Q: Which surface of the target does this binder cover? The target is a DUF3291 domain-containing protein from Bacteria, and the binder is a 63-residue minibinder. Here are the two sequences.
Target: MQLAQLNIALPKYPLDAAEMKDFVDNLDSVNALAEQTDGFIWRLQDDSGDATSIQAFENPNMLVNMSVWQTVDSLKNFMFRTHHRDFMRRKNEWFEKLNEDNYVLWWLEDGHIPTVAEGIARLTHLRNEGDSPYAFSFKTNFTPLDLKTELSHSVQPQ
Starting binder: MSEEDMTEEELEEFRDEVEELAEEASKPGASPELKKRAQELIDRFFRVLIRRGRIPDYFLFLL

This is the structural model for those sequences.
Amino acid sequence: MQLAQLNIALPKYPLDAAEMKDFVDNLDSVNALAEQTDGFIWRLQDDSGDATSIQAFENPNMLVNMSVWQTVDSLKNFMFRTHHRDFMRRKNEWFEKLNEDNYVLWWLEDGHIPTVAEGIARLTHLRNEGDSPYAFSFKTNFTPLDLKTELSHSVQPQ
Amino acid sequence: MSEEDMTEEELEEFRDEVEELAEEASKPGASPELKKRAQELIDRFFRVLIRRGRIPDYFLFLL
Repeated sequence: MQLAQLNIALPKYPLDAAEMKDFVDNLDSVNALAEQTDGFIWRLQDDSGDATSIQAFENPNMLVNMSVWQTVDSLKNFMFRTHHRDFMRRKNEWFEKLNEDNYVLWWLEDGHIPTVAEGIARLTHLRNEGDSPYAFSFKTNFTPLDLKTELSHSVQPQ
Repeated sequence: MSEEDMTEEELEEFRDEVEELAEEASKPGASPELKKRAQELIDRFFRVLIRRGRIPDYFLFLL
């Protein structure tokens, strides 16, 4: 099985505003770094090469990103390869603080490419039900075996 | 580095160590030993981030 992740962010300004320029200027390099990372499989993008034009929420400014990785460690390794310490310090210049879960992880069958609707369903499940083998966070790192075990227990006559 | 009472300055220094080692371990020809050490340091830092609620900060650049 392969690991999927979806995350969302709400910019304080339109992406073409001067206030967002330093953030936007780094998107291509960060996405290229992801594609060069061992264990990268796929990322959500439109014809422009990023996901910034994809509208998945009622708020048209809400950004969505989604990617697929061979393992949890592959994703973790990428997260520390981005030279973004200075950008981490500046996140409050660009993005609103969200008070709900803003990312979700889940397992895919090998070769499955997730849809945005699938990822939103996983985030919604995480927000409503908490961490489970179906939808989780790094707080409770579920494995493919945990999912297979849960599915075998949930197959009950009804 | 597993302690929750780390100052912001100590956290930044730990992050710099993790990023430096992860970069070296990602290079072609990096030894299995270097890769193992990098993974161990990444995992330690991840545990610190989880306790402090800081994991979302690292998703800002996954677009």

A: It covers a mostly helical face with a greasy centre and a charged rim. The centre is the target's F78, M79 and F80, with F23, L27 and F87 to one side and Y103 and F138 to the other. The rim is largely basic: K76, R81, R85, R89 and K91, with D73 as an acidic exception. The binder lays three helices across it. Helix 1 runs along the arginines, helix 2 crosses F80 and K76, and helix 3 reaches N7, M79 and K91 before ending in a short tail near F23. All of this, structures and outcomes alike, is computed by modelling and scoring the interface, not measured by experiment.

Q: Start with F45K and L63T together, one in helix 2 and one in the tail. Does the pair confer improved recognition of the target?

A: No, recognition is predicted to worsen, and by a lot. In the parent, F45 rests against the target's F80, while L63 sits among the target's F23, L27, L63 and N65, with a backbone H-bond to N31. With both edits the model finds no arrangement it can trust, so the new contacts can't be read. Lysine's charge probably suits the greasy spot at F80 poorly, but the design doesn't separate the two edits. The parent stays.

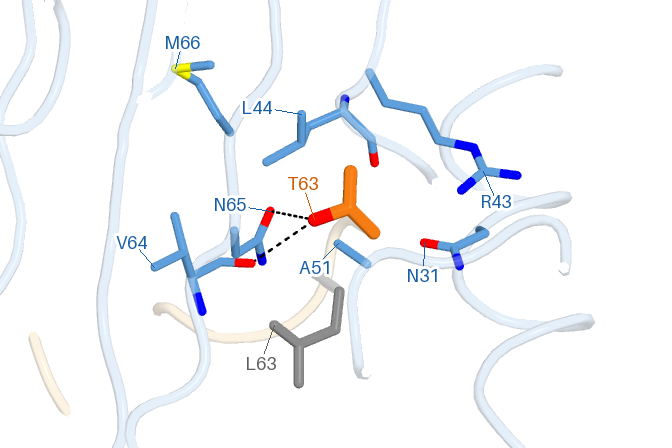
Close-up of binder edit L63T, with the old side chain gray, the new one orange, and target residues including N31, L44 and N65 blue. Dashes in these pictures mark polar contacts in a single prediction; some don't hold up in repeat predictions, and the text doesn't count them.

Q: Next is D43Y, in helix 2. Should it go into the affinity-maturation round?

A: No; it is predicted to undermine binding badly. D43 forms a salt bridge with the target's K76, although it also sits near D73, which carries the same charge. With tyrosine, the modelled complex again has no dependable pose. A likely reason is that a bulky aromatic replaces a small side chain that could pair with K76. This is a single edit, so the loss belongs to it. The parent is unchanged.

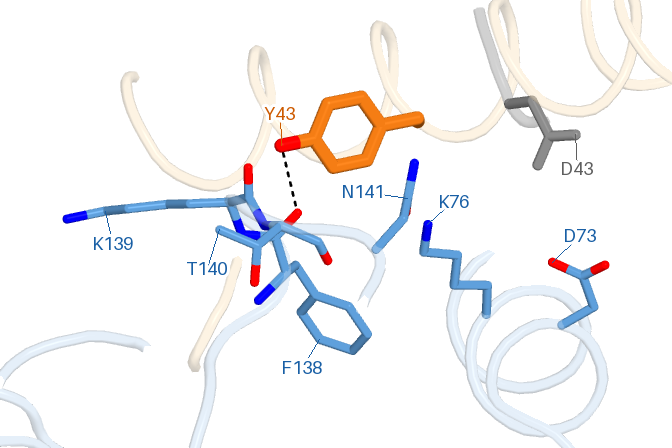
Close-up of binder edit D43Y near target residues D73, K76 and F138.

Q: Now F46M in helix 2 with F59M and F61S in helix 3. Do these reduce the binder's affinity for the target?

A: No, affinity is predicted to increase, and all three edits carry forward into a new parent. M46 keeps F46's contacts with the target's K76, F80 and F138 but loses M79. M59 keeps the backbone H-bond to N7 and still touches N7, M79 and Y103, giving up Q5 and F138. The biggest change is at 61. The phenylalanine lay against F23, V30, H84, F87 and W94, whereas the serine H-bonds to T82 and H83 and touches H83 and F87. Serine's polarity may suit that edge of the site, but the gain belongs to the trio.

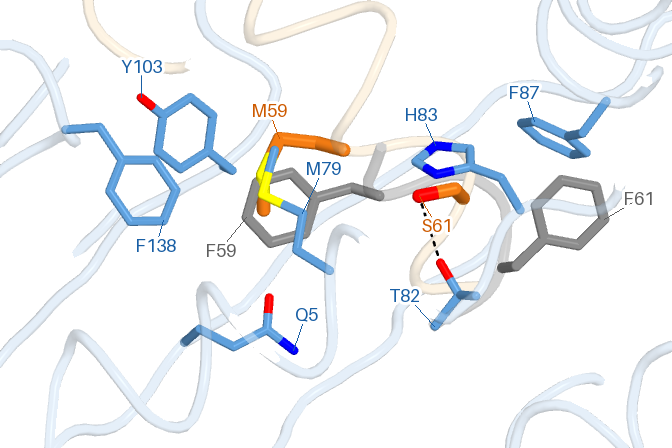
Close-up of binder edits F59M and F61S near target residues M79, T82, H83 and Y103.

Q: On that new parent, take R15H in helix 1 and Q39M in helix 2. Does the pair confer improved recognition of the target?

A: Yes, recognition is predicted to improve, so both edits are kept and the parent moves on again. R15 touches the target's M88; H15 only grazes F80, H83 and M88. Q39 leans on D73, and M39 covers both D73 and K76. Methionine's longer greasy side chain may account for the extra contact with K76. How much each edit contributes is unknown.

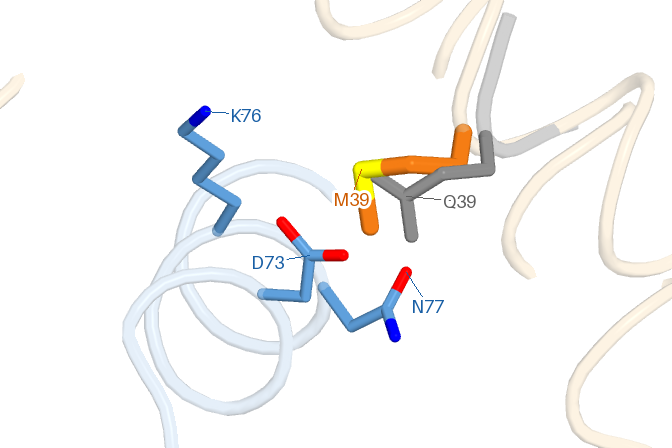
Close-up of binder edit Q39M near target residues D73, K76 and N77.

Q: Then D43N, S61R and L63E, spread over helix 2, helix 3 and the tail. Should they go into the affinity-maturation round?

A: No; together they are predicted to undermine binding. N43 trades the salt bridge with the target's K76 for an H-bond. R61 leaves H83 and F87 for V30, N65 and F78, and makes a backbone H-bond to N65. In the parent L63 touches A9, F23 and F95; E63 loses all three, and instead touches L44 and N65 and H-bonds to N65. Putting a charge where a greasy side chain met greasy neighbours is a plausible cost, though the three edits can't be told apart. The parent stays.

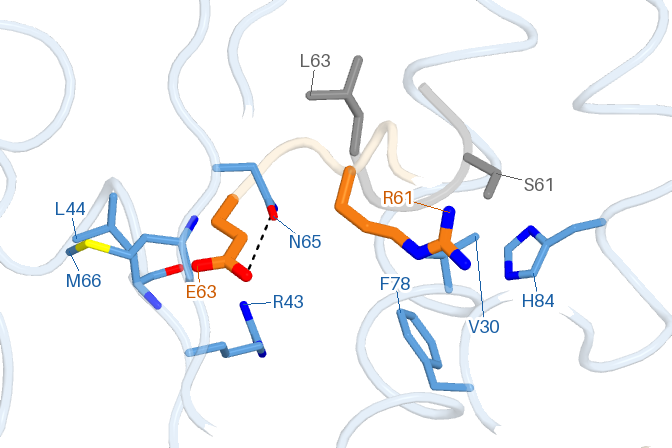
Close-up of binder edits L63E and S61R, the old binder laid onto the new pose, near target residues V30, L44, N65 and F78.

Q: What about L49Y in helix 2 with D57Y and L62N in helix 3? Do they reduce the binder's affinity for the target?

A: Yes, affinity is predicted to fall sharply. L49 touches the target's F80, and Y49 has no lasting contact. Y57 still meets K91 and adds M88, but without aspartate's negative charge. N62 keeps the backbone H-bond to N65 and the contact with F78, yet loses M79, perhaps because asparagine is shorter and more polar than leucine. Elsewhere, E23's salt bridge with R81 disappears. No single edit can be blamed, and the parent is unchanged.

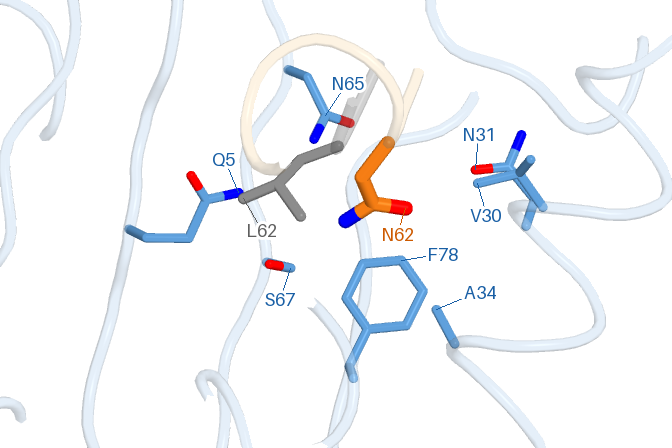
Close-up of binder edit L62N near target residues Q5, V30, N65 and F78.

Q: Next are R54F and L62V in helix 3, plus L63Y in the tail. Does this set confer improved recognition of the target?

A: No, recognition is predicted to worsen by a wide margin. R54 sits near the target's K91, a like charge, but F54 finds no lasting contact of its own. V62 keeps F78 while losing M79 and the backbone H-bond to N65. Y63 gives up A9 and F95, stays on F23, and picks up L27, L63 and N65 with a backbone H-bond to N31. The whole binder also shifts, and L49 and D57 lose their contacts with F80 and K91. Valine's smaller size may explain the lost M79 contact, but the overall drop can't be assigned to one edit. The parent stays.

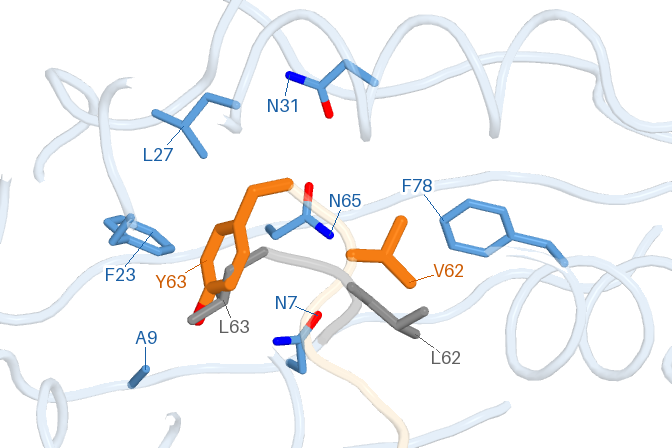
Close-up of binder edits L63Y and L62V near target residues A9, F23, N65 and F78.

Q: Try D43N with L62M. Should they go into the affinity-maturation round?

A: Optional; binding is predicted to be about the same. N43 again H-bonds to the target's K76 in place of the salt bridge. M62 keeps the backbone H-bond to N65 and the contacts with F78 and M79, and adds Q5 and L75. Both replacements keep much of the original character: one stays small and polar, the other greasy. The parent isn't replaced.

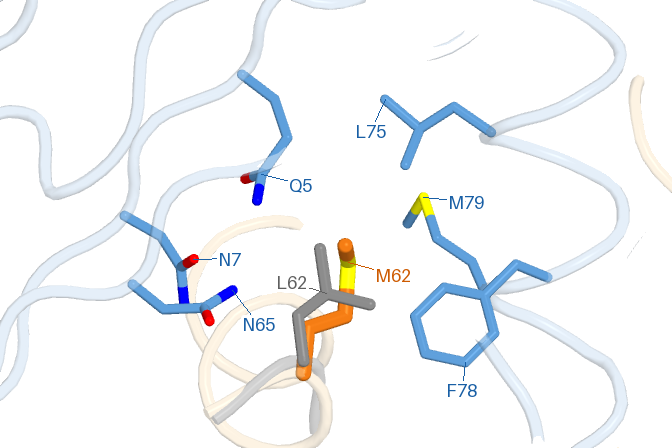
Close-up of binder edit L62M near target residues Q5, L75, F78 and M79.

Q: And E12S with A22G, both in helix 1? Do they reduce the binder's affinity for the target?

A: No, affinity is predicted to hold steady. E12 has a salt bridge with the target's R89, while S12 merely grazes R85. A22 has only slight contact with F80 and R81, and G22 has none that lasts. The contacts alone don't explain why losing a salt bridge costs so little here. The parent stays as it was.

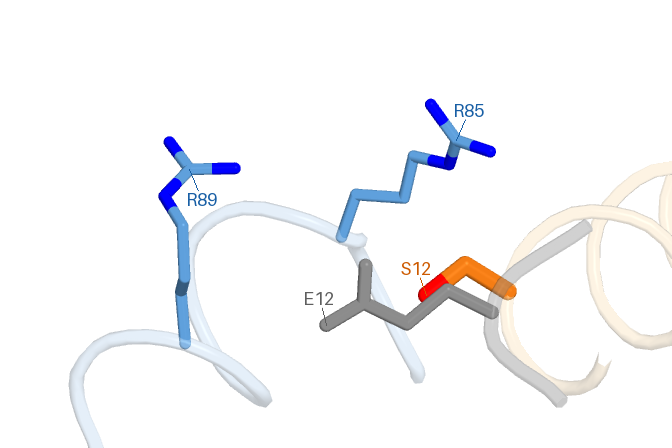
Close-up of binder edit E12S near target residues R85 and R89.

Q: Now E19L in helix 1 and D57P in helix 3. Does the pair confer improved recognition of the target?

A: No, recognition is predicted to worsen. E19 H-bonds to the target's H84, whereas L19 rests on F80. D57 sits against K91, and P57 touches M88 instead. The pose moves too, and the contacts that E23 and S26 make with R81 are lost, as is L49's with F80. Removing D57's negative charge beside K91 may be part of the cost, but the pair isn't separated. The parent is kept.

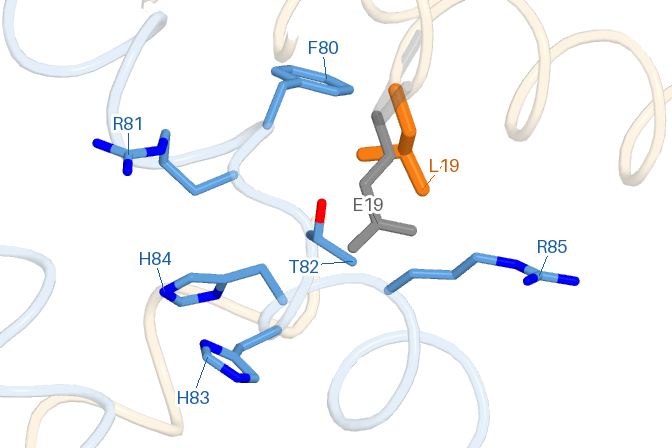
Close-up of binder edit E19L near target residues F80, T82, H84 and R85.

Q: Then E19P in helix 1 with L63G in the tail. Should they go into the affinity-maturation round?

A: No; they are predicted to undermine binding severely. P19 loses the H-bond to the target's H84 and lies against T82 and R85. G63 abandons A9, F23 and F95 and has only glancing contacts, among them N31, L44 and N65. The binder shifts, and P56's backbone H-bond moves from N102 to K91. Glycine has no greasy side chain to replace leucine's, which may contribute, but proline arrived at the same time. The parent stays.

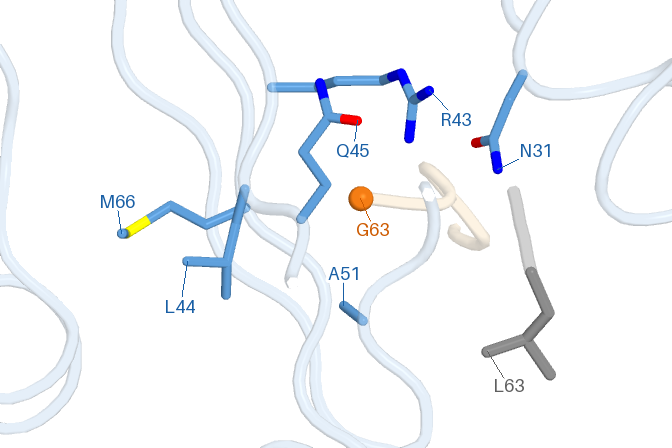
Close-up of binder edit L63G, the old binder laid onto the new pose, near target residues N31, L44 and A51.

Q: L63I on its own, then. Does it reduce the binder's affinity for the target?

A: No, affinity is predicted to stay steady. I63 keeps the contact with the target's F23 but not those with A9 and F95. Isoleucine is as greasy as leucine and about the same size, which probably explains the small effect. The leucine parent is retained.

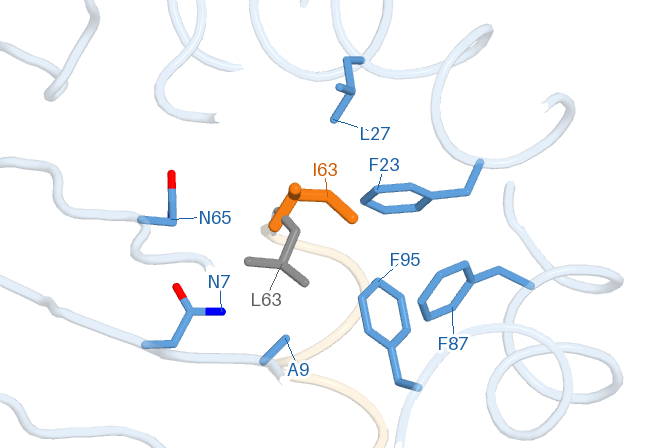
Close-up of binder edit L63I near target residues A9, F23 and F95.

Q: Back to helix 2, with M39F and F45Q. Does the pair confer improved recognition of the target?

A: No, recognition is predicted to worsen greatly. M39 covers the target's D73 and K76, and F45 sits on F80. With both replaced, the model offers no reliable pose, so the new contacts are unknown. Polar glutamine is probably a poor partner for F80, though M39F may also matter. The parent is unchanged.

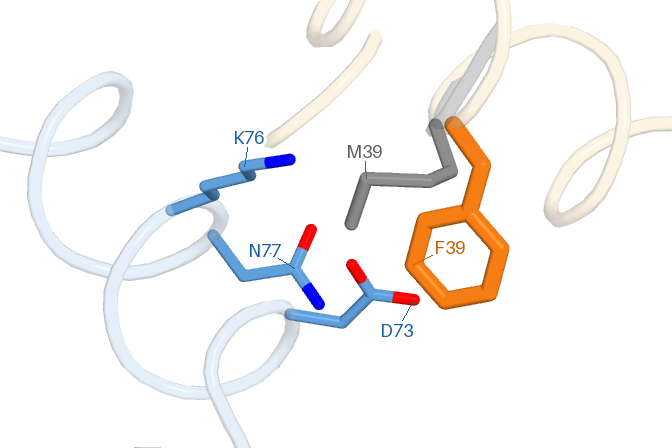
Close-up of binder edit M39F, the variant laid onto the earlier design's pose, near target residues D73, K76 and N77.

Q: A22V, in helix 1. Should it go into the affinity-maturation round?

A: Yes; it is predicted to boost binding, and it becomes part of a new parent. A22 only brushes the target's F80 and R81, while V22 sits firmly against both. H15 and E19 also gain contact with F80, and S61 with H84, though L60 loses F95. Valine's larger greasy side chain likely makes better use of F80. As the only change, it earns the credit.

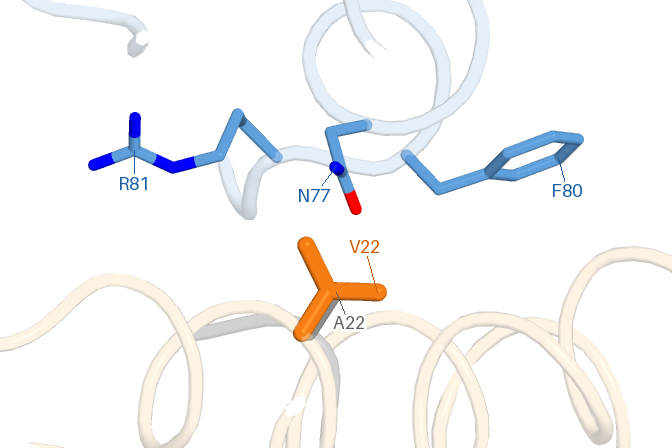
Close-up of binder edit A22V near target residues N77, F80 and R81.

Q: On this parent, take E19V in helix 1, P56Q in helix 3 and L63I in the tail. Do they reduce the binder's affinity for the target?

A: No, affinity is predicted to be steady. E19 touches the target's F80, T82 and R85 and H-bonds to the backbone of R85; V19 keeps only T82. Q56 retains the backbone H-bond to N102, and its side chain adds one to the backbone of E100. I63 keeps A9, F23 and F95 and reaches further, to residues such as I8 and F87. The gains at 56 and 63 may offset the loss at 19. The parent stays.

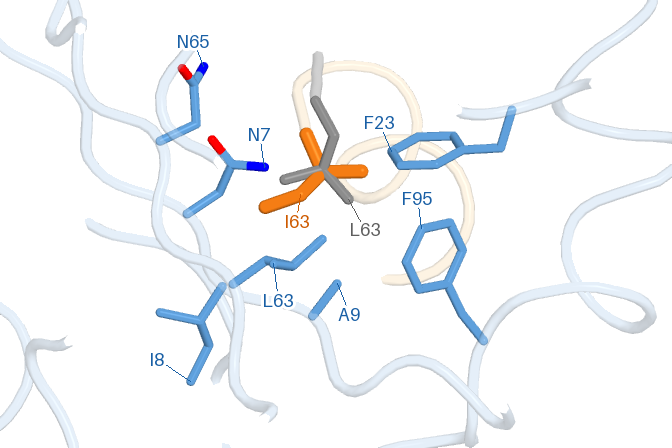
Close-up of binder edit L63I, from the set with E19V and P56Q, near target residues I8, A9, F23 and F95.

Q: E20R in helix 1, again with L63I. Does the pair confer improved recognition of the target?

A: No; recognition is predicted to be unaffected. Position 20 has no lasting contact with the target as either glutamate or arginine, which fits the flat result. I63 holds A9, F23 and F95 and adds N7, I8 and L63. The parent isn't replaced.

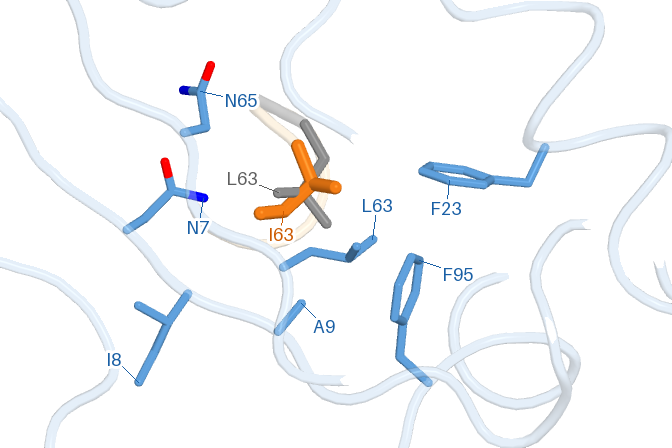
Close-up of binder edit L63I, from the pair with E20R, near target residues N7, A9, F23 and F95.

Q: And L63I alone on this parent. Should it go into the affinity-maturation round?

A: Optional; binding is predicted to be much the same. I63 keeps the target's A9 and F23, loses F95, and gains N7, I8 and L63. One greasy side chain replaces another of similar size, so little change is reasonable. The parent keeps its leucine.

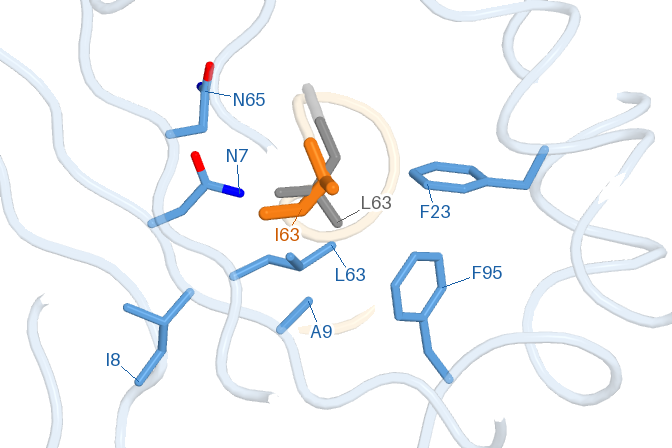
Close-up of binder edit L63I as a single change, near target residues N7, I8, A9 and F23.

Q: Which design is the best overall, then?

A: The parent that gained A22V. It carries R15H, A22V, Q39M, F46M, F59M and F61S, and is predicted to bind far better than the starting design.
Best design: MSEEDMTEEELEEFHDEVEELVEEASKPGASPELKKRAMELIDRFMRVLIRRGRIPDYMLSLL

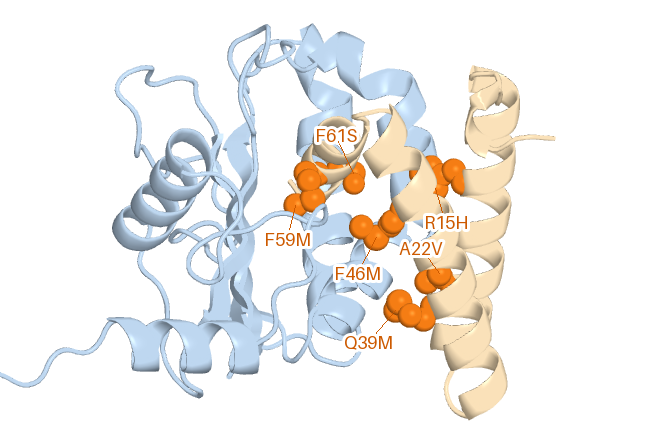
The whole final complex, target pale blue and binder pale orange, with side chains that differ from the start as orange spheres.

Q: So what does this target want from a binder?

A: The predictions favor greasy side chains around the target's F80. Valine at 22 is the clearest case, because it was tested alone. Phenylalanine at 45 looks worth keeping, since both sets that made it polar fell far behind, though each held a second edit. Methionine at 39 and 46 also sits in this area, but each arrived with other edits.

At 43, the predictions favor a small side chain that can pair with the target's K76. Aspartate does this, and asparagine seems tolerable, but tyrosine alone was very costly. Near K91, aspartate at 57 is the safer choice, as tyrosine and proline both appeared in losing sets.

In helix 3, methionine at 59 and serine at 61 belong to a winning trio, while arginine at 61 was in a losing one. Leucine or methionine suits 62, by F78; asparagine and valine there came only in losing sets. In the tail, 63 wants leucine or isoleucine beside F23. Threonine, glutamate, tyrosine and glycine all came in losing sets, so each one's share is uncertain.

Helix 1's outer positions look more forgiving. Serine at 12 and arginine at 20 cost nothing noticeable in their pairs. Position 19 is less clear: valine was neutral in its set, but leucine and proline came in losing ones. What to avoid, then, is polarity or charge against the greasy centre, bulk at 43, and the loss of the tail's greasy anchor.